Mutating a Minibinder Against a Peptidyl-Prolyl Cis-Trans Isomerase, Candidate by Candidate

The target is a peptidyl-prolyl cis-trans isomerase.

Target sequence: MSQPIAADSSVLFHFAIKLEDGSVADSTALQGKPARLRMGDGSLTSSFEQCLLGLREGESKSFTLAPEEAFGLSNPDNIYHLDRAKFGADVEPKVGTIILFDQPNGSELPGIIRAVAGMSVTVDFNHPLAGHTVTFEVEILGVDDEEAVH

Starting minibinder: QLLDLDMRFALIIEPVDEDGATARAVSTRNLSPEELISKFRKVLEFAFALLAADGRFFRLESATATKDEKTGYNVITAKLRRVNQ

This is the structural model for those sequences.
């Protein structure tokens, strides 16, 4: 008898995140191996974790999440116009370059360059899937199994 | 006033042909291989999500960590393969 996923479970699973048109935005199948998650470790938002609660090894399920439950709404306040000097001499800012910035609190903030106009560089810090309704599909492979014995 | 930002890491993706791209990860400091891999994975996840939102799907085909001859820094160069879903 497998154990149901609880708030402190270790979970081995396959997933896919699909957009409204059915296209796959991310999946473990594309990466060729399952994902391992410890519930509550911050890897997923609470909405995604709530999808997993109560599922057991061998179960597959599909969940539709509105943007507010998934990756948030796209917010124009997360689009910044930075001085080109912020990018250092070694990196020429180009549209499509993804930059990882450090913040004073030690956290990391990824963004994508959307425009370059003279000395102004527009960086979008929204999650790439912000504003999308997504379908979260899961297949549970293991719950609270030992990780490194094999 | 939002952010006192320091650029630490850039991921540059350049198309090679319609089925492939290269990704080059550069940092402003010489990072340990472990830290470089951690940042590469984080930024690559962000990049794949952006590409997928634009209808383009890639997988990581290979990645190589080497030292850049000019700076001596550890860098990652990766090959990406376009896949159709």
């Amino acid at each position: 008898m497998s154990q149901p996923i609880a708030a402190d479970s270790s979970v081995l699973f396959h997933f896919a995140i699909k957009l409204e048109d059915g296209s796959v935005a991310d999946s473990t199948a594309l990466q060729g191996k399952p994902a391992r998650l410890r519930m509550g470790d911050g890897s997923l938002t609470s909405s995604f974790e709530q999808c997993l609660l109560g599922l057991r090894e061998g179960e597959s399920k599909s969940f539709t999440l509105a943007p507010e439950e998934a990756f948030g709404l796209s917010n124009p306040d997360n689009i910044y116009h930075l001085d080109r000097a912020k990018f250092g001499a070694d990196v020429e800012p180009k549209v499509g370059t993804i930059i990882l910035f450090d913040q004073p609190n030690g956290s990391e903030l990824p963004g994508i360059i959307r425009a370059v106009a003279g000395m102004s560089v527009t960086v979008d810090f929204n999650h790439p899937l912000a504003g999308h309704t997504v379908t979260f599909e899961v297949e549970i492979l293991g719950v609270d199994d030992e990780e490194a014995v094999h | 006033q939002l952010l006192d930002l320091d650029m630490r890491f850039a991921l540059i993706i350049e198309p090679v042909d319609e089925d492939g791209a290269t990704a080059r990860a550069v940092s402003t400091r010489n990072l340990s291989p472990e830290e470089l891999i951690s940042k590469f994975r984080k930024v690559l996840e962000f990049a794949f999500a952006l590409l997928a939102a634009d209808g383009r799907f890639f997988r990581l085909e290979s990645a190589t960590a080497t030292k850049d001859e000019k700076t001596g820094y550890n860098v990652i160069t990766a090959k990406l393969r376009r896949v159709n879903q």

Every structure and every binding outcome described here is a computed prediction; nothing has been measured in the laboratory.

The first candidate carries R8F, in strand 1 of the binder. Predicted affinity stays about level, so the starting design remains the best design so far. R8 pairs its backbone with the target's L100 and reaches D102 with its side chain, forming a salt bridge. F8 keeps the backbone pairing and lies against L100, F101, D102 and E108. Meanwhile the binder's R29 picks up a salt bridge to D102. My inference is that the new contacts and the replacement charge roughly offset what R8 gave.

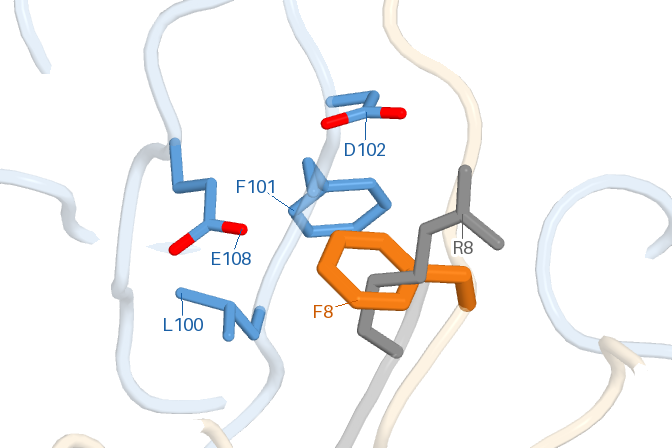
Close-up of R8F, with the target's L100, F101, D102 and E108 (old side chain gray, new one orange, target residues blue). The close-ups each come from a single predicted structure, whose polar contacts are dashed; the description keeps to bonds found in a majority of the models.

The next candidate has F46M, in the binder's helix 1. It is a poorer predicted binder, and the starting design stays in place. F46 sits against the target's I98, P110, G111 and P128, a largely nonpolar surface. The model gives no reliable placement for M46, so its contacts can't be read. Methionine is nonpolar too, but it has no aromatic ring, and the loss of that flat face is a plausible reason for the fall.

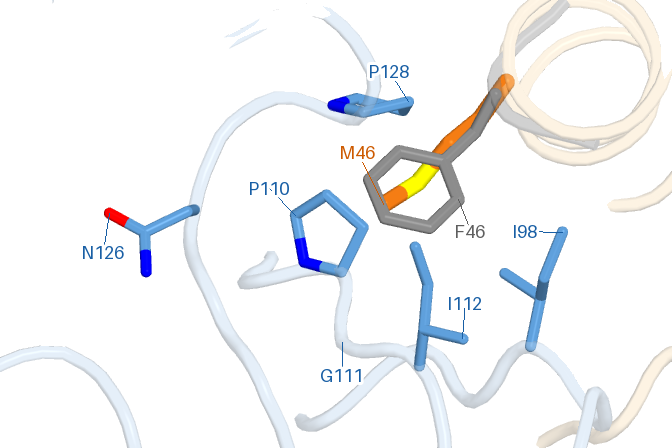
Close-up of F46M, with the target's I98, P110, G111, I112, N126 and P128.

Now the same position with a different side chain: F46Q. This mutation is predicted to weaken binding, and the best design so far is still the start. The old contacts are the ones just described, with I98, P110, G111 and P128 of the target. Q46 has no trustworthy modelled position. Glutamine lacks the ring and also brings a polar amide to a mostly nonpolar surface, which probably costs binding.

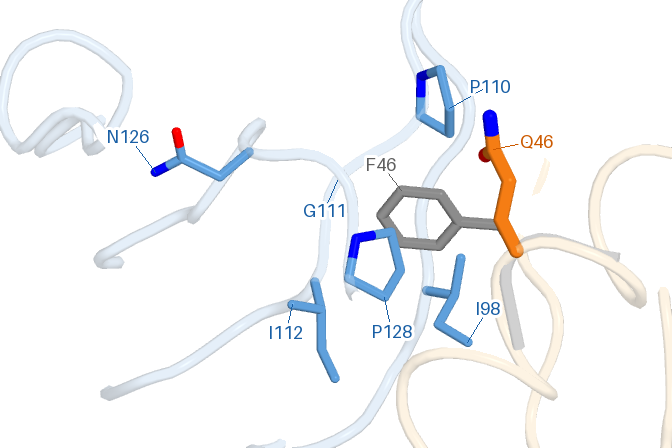
Close-up of F46Q, the variant laid onto the earlier design's pose, with the target's I98, P110, G111, I112, N126 and P128.

We move one turn back along helix 1, to K42E. The result is a predicted loss, and the start is kept. K42 lies against the target's E108 and forms a salt bridge with it. The pose of E42 is too uncertain to interpret, but the chemistry is simple: the mutation replaces a positive charge with a negative one, facing a negative residue. Repulsion where there was attraction is the likely cause.

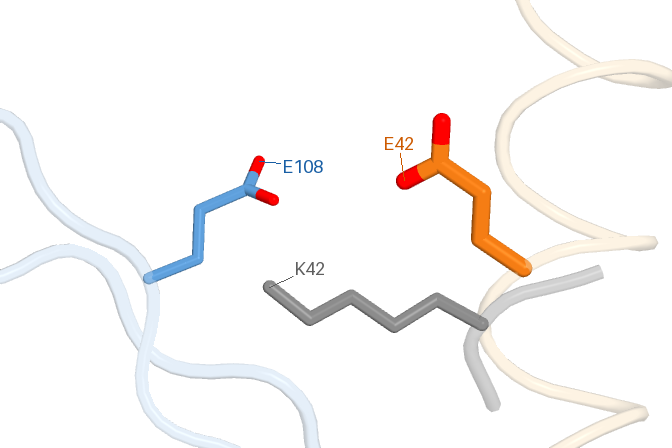
Close-up of K42E, with the target's E108.

The same lysine is also changed to arginine, K42R. Predicted affinity falls here as well, and the starting design is carried on. K42 has its salt bridge to the target's E108, and arginine keeps the positive charge, so charge alone can't account for this outcome. R42 has no dependable pose, and the contacts leave the loss unexplained. What we can say is that a positive charge at position 42 doesn't seem to be enough by itself.

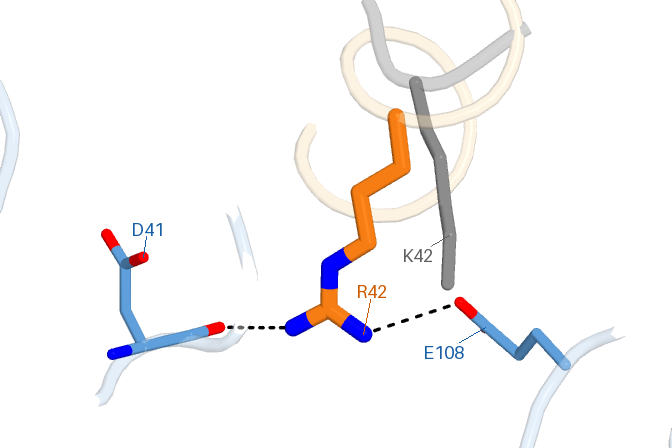
Close-up of K42R, with the target's D41 and E108.

The next candidate combines three mutations: L2Y in the N-terminal loop, D6Y in strand 1 and A52F in helix 1. Together they are predicted to destabilize the complex, and the start stays the best design so far. L2 has no steady target contact beforehand. D6 pairs backbone to backbone with the target's D102, and A52 rests on the target's A25. None of the three new side chains is placed with confidence. All three are large aromatics, and crowding is one possible reason, but the loss can't be assigned to any one of them.

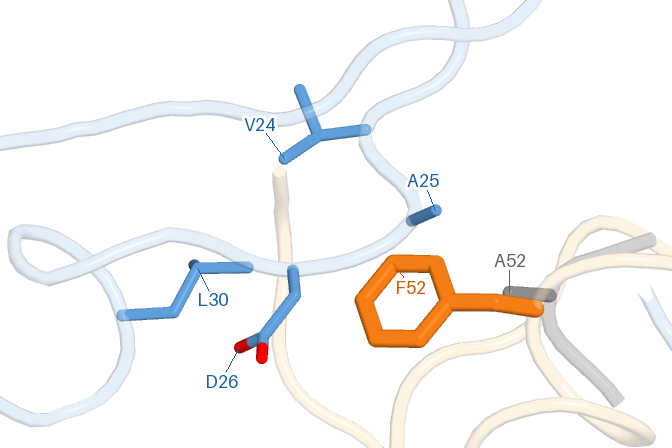
Close-up of A52F, with the target's V24, A25, D26 and L30.

Another triple follows: I12V in strand 1, with L50M and A52Y in helix 1. The predicted loss is large, and the starting design is kept. I12 has only a slight contact with the target's T97. L50 packs against I98, I112 and P128, and A52 against A25. The new side chains can't be located reliably. L50 has the most contact to lose, and tyrosine is much bulkier than the alanine it replaces, but the three changes aren't separated, so blame stays shared.

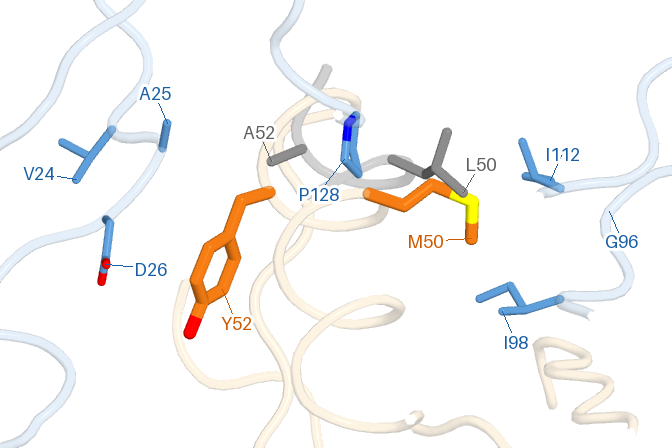
Close-up of L50M and A52Y, with the target's V24, A25, D26, G96, I98, I112 and P128.

Back to strand 1, and a single mutation, F9L. This is a far better predicted binder, and it becomes the best design so far. F9 pairs its backbone with the target's L100 and also touches it with the ring. L9 keeps the backbone pairing but loses the side-chain contact. Elsewhere, the binder's F46 gains the target's I112 and V83 gains L30. Those are modest changes, and they don't fully explain so large a gain. Leucine's smaller size may matter, but that is a guess.

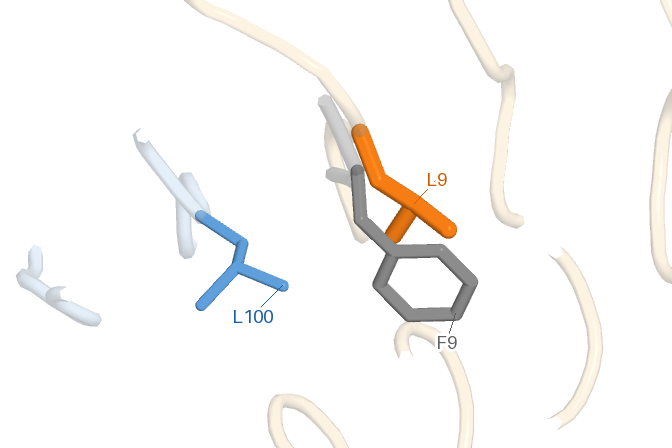
Close-up of F9L, with the target's L100.

On that new background comes a candidate with L5H in the N-terminal loop, I12V in strand 1 and A49E in helix 1. Predicted affinity falls a long way, and the F9L design is retained. L5 sits on the target's F101 and F125; H5 keeps F101, drops F125, and touches D102, Q103 and P104. V12 still meets T97, and E49 still meets P128. The binder's K39 loses its salt bridge to D102. Putting polar or charged groups where nonpolar ones were may hurt, but three mutations arrive together and none can be singled out.

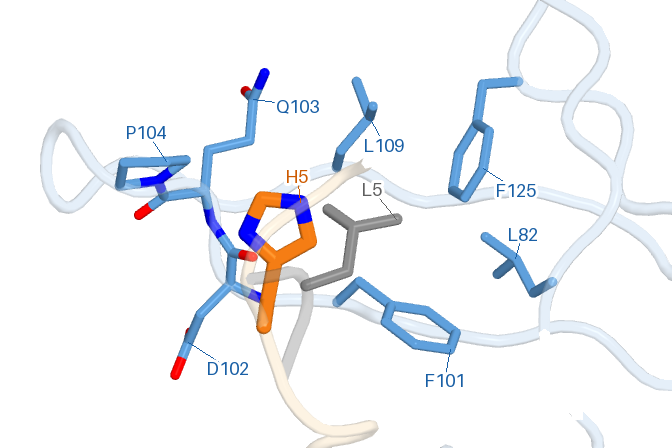
Close-up of L5H, with the target's L82, F101, D102, Q103, P104, L109 and F125.

Position 49 is changed again, this time alone: A49L. It is predicted to strengthen binding, and the best design so far now carries F9L and A49L. A49 touches only the target's P128. L49 reaches P128, A25 and L129, all nonpolar. Some neighboring contacts shift, with the binder's F46 letting go of I112 and F57 moving from V24 and A25 to S23. The extra nonpolar surface is the likely source of the gain.

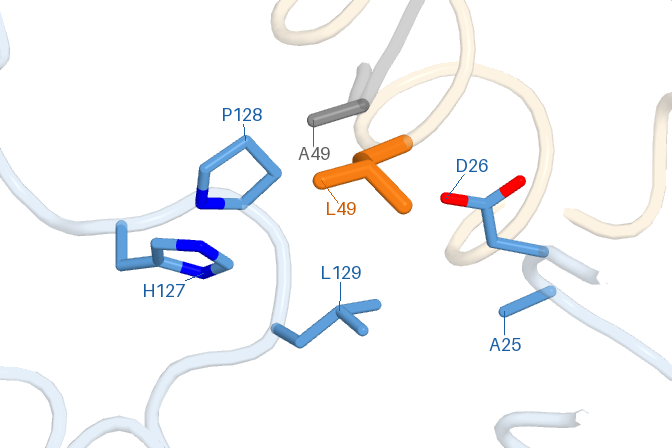
Close-up of A49L, with the target's A25, D26, H127, P128 and L129.

Position 46 returns with a charged side chain, F46K. The complex is predicted to be strongly destabilized, and the A49L design is kept. F46 is still packed against the target's I98, P110, G111 and P128. K46 has no reliable pose. Lysine removes the ring and sets a positive charge beside a mostly nonpolar patch, which is an unfavorable exchange and a reasonable explanation for the size of the drop.

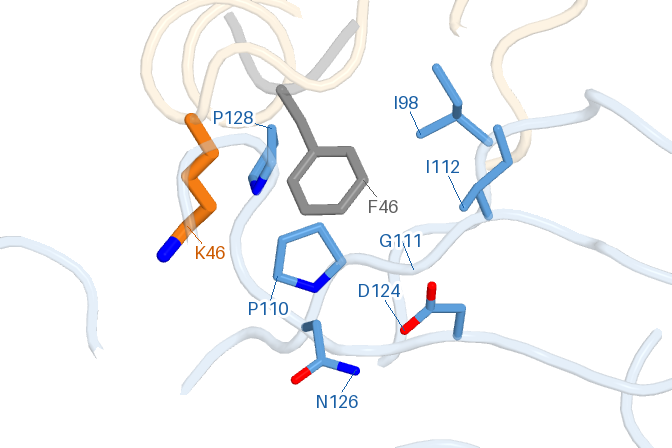
Close-up of F46K, the variant laid onto the earlier design's pose, with the target's I98, P110, G111, I112, D124, N126 and P128.

Next is D4G, in the N-terminal loop. Predicted binding is about the same, so the A49L design stays. D4 packs on the target's P104. G4, with no side chain, makes only glancing contact with P104 and D102, and the binder's L49 loses its touch on A25. The likely reading is that D4's side chain contributes little in this setting.

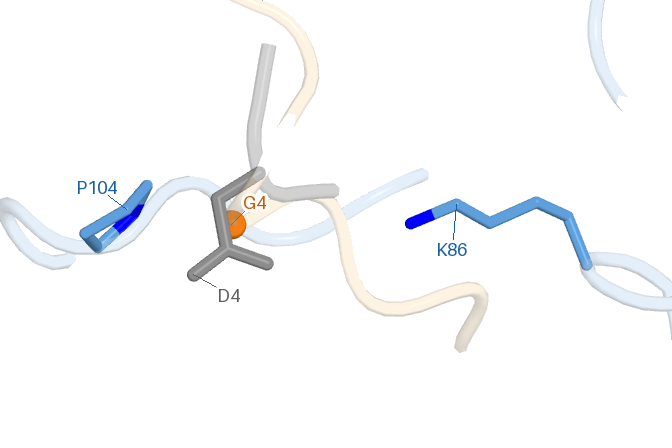
Close-up of D4G, with the target's K86 and P104.

D4G appears again, now with A10V in strand 1 and E45H in helix 1. Predicted affinity rises, and this triple joins the best design so far. V10 packs on the target's V91 and I99, where A10 makes only light contacts. E45 is a negative residue close to the target's negative D26, while H45 packs on D26 and hydrogen-bonds to it. Since D4G alone is about neutral, the gain probably comes from A10V, E45H or both, but the two are never tested apart.

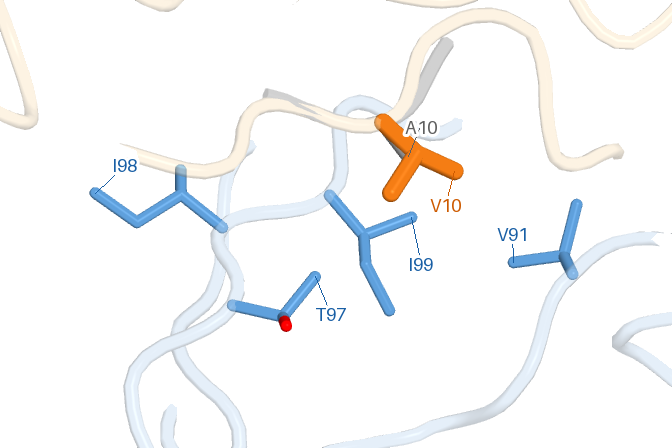
Close-up of A10V, with the target's V91, T97, I98 and I99.

With those mutations in place, L49A returns position 49 to its original alanine. The predicted loss is large, and the best design so far keeps L49. In this background L49 packs on the target's D26 and P128, and A49 holds only P128. The binder's H45 also loses its packing and hydrogen bond to D26. A smaller side chain covers less of the target, which fits both this fall and the earlier rise with leucine.

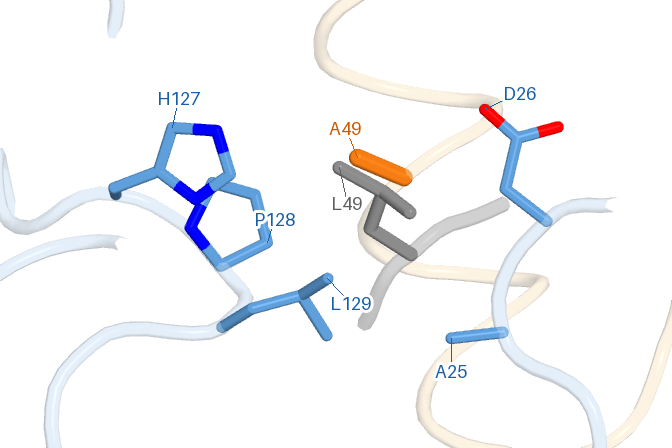
Close-up of L49A, with the target's A25, D26, H127, P128 and L129.

Position 8 comes up once more, as R8A. This is a better predicted binder, and it becomes the best design so far. R8 has its salt bridge to the target's D102; A8 gives that up and keeps only the backbone pairing with L100. The binder's R29 now forms a salt bridge to D102, just as it does with F8, so the charge at position 8 seems replaceable. Why alanine does better than an even exchange, the contacts don't show.

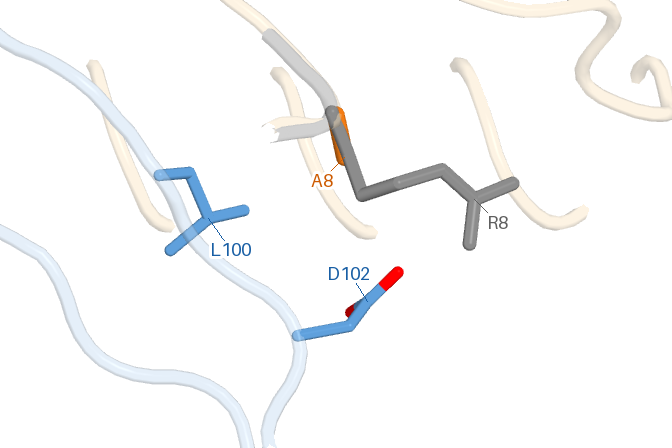
Close-up of R8A, with the target's L100 and D102.

The next candidate is D6Q, also in strand 1. Predicted affinity is about unchanged, and the R8A design stays. D6 pairs its backbone with the target's D102 while its negative side chain lies near that residue's own negative charge. Q6 keeps the pairing and removes the like charge, and the binder's V43 gains a contact with L100. Any relief from repulsion appears too small to shift the prediction.

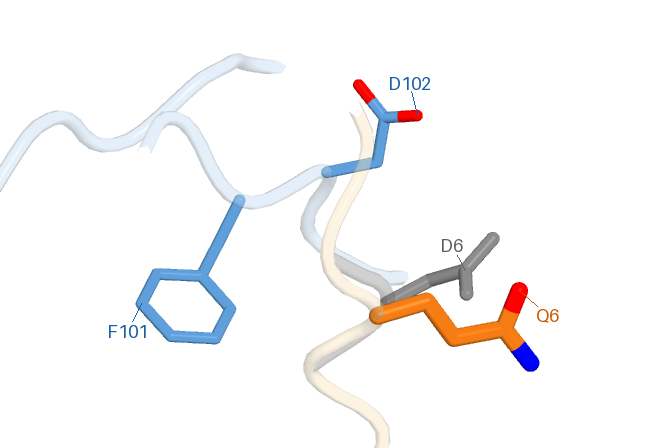
Close-up of D6Q, with the target's F101 and D102.

That leaves the R8A candidate as the overall best, predicted to bind far better than the start. It carries D4G, R8A, F9L, A10V, E45H and A49L.

Final design: QLLGLDMALVLIIEPVDEDGATARAVSTRNLSPEELISKFRKVLHFAFLLLAADGRFFRLESATATKDEKTGYNVITAKLRRVNQ

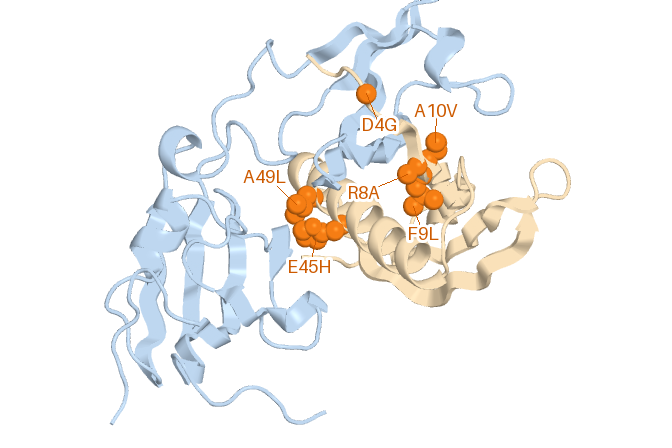
The whole final complex, target pale blue and binder pale orange, with the side chains that differ from the start as orange spheres.

So what does this target want from a binder? The predictions favor a strand whose backbone pairs with the target's I98, L100 and D102, here through binder positions 6, 8, 9 and 11. Along that strand, side chains matter unevenly: leucine is strongly preferred to phenylalanine at 9, alanine does better than arginine at 8, and position 6 accepts aspartate or glutamine.

On the helix, position 46 calls for phenylalanine against I98, P110, G111 and P128; methionine, glutamine and lysine all lose. Position 42 favors lysine beside E108, with glutamate and even arginine predicted worse. Position 49 wants leucine near P128, as alanine is poorer in both backgrounds tested. Valine at 10 and histidine at 45, facing D26, look promising, though only as a pair alongside D4G.

Some cautions are weaker. Large aromatics at 52, methionine at 50, histidine at 5 and glutamate at 49 appear only in losing combinations, so they are best treated as suspects. The safest course, on these predictions, is to keep the nonpolar helix face well filled, match charge to E108 and D26, and leave the strand pairing intact.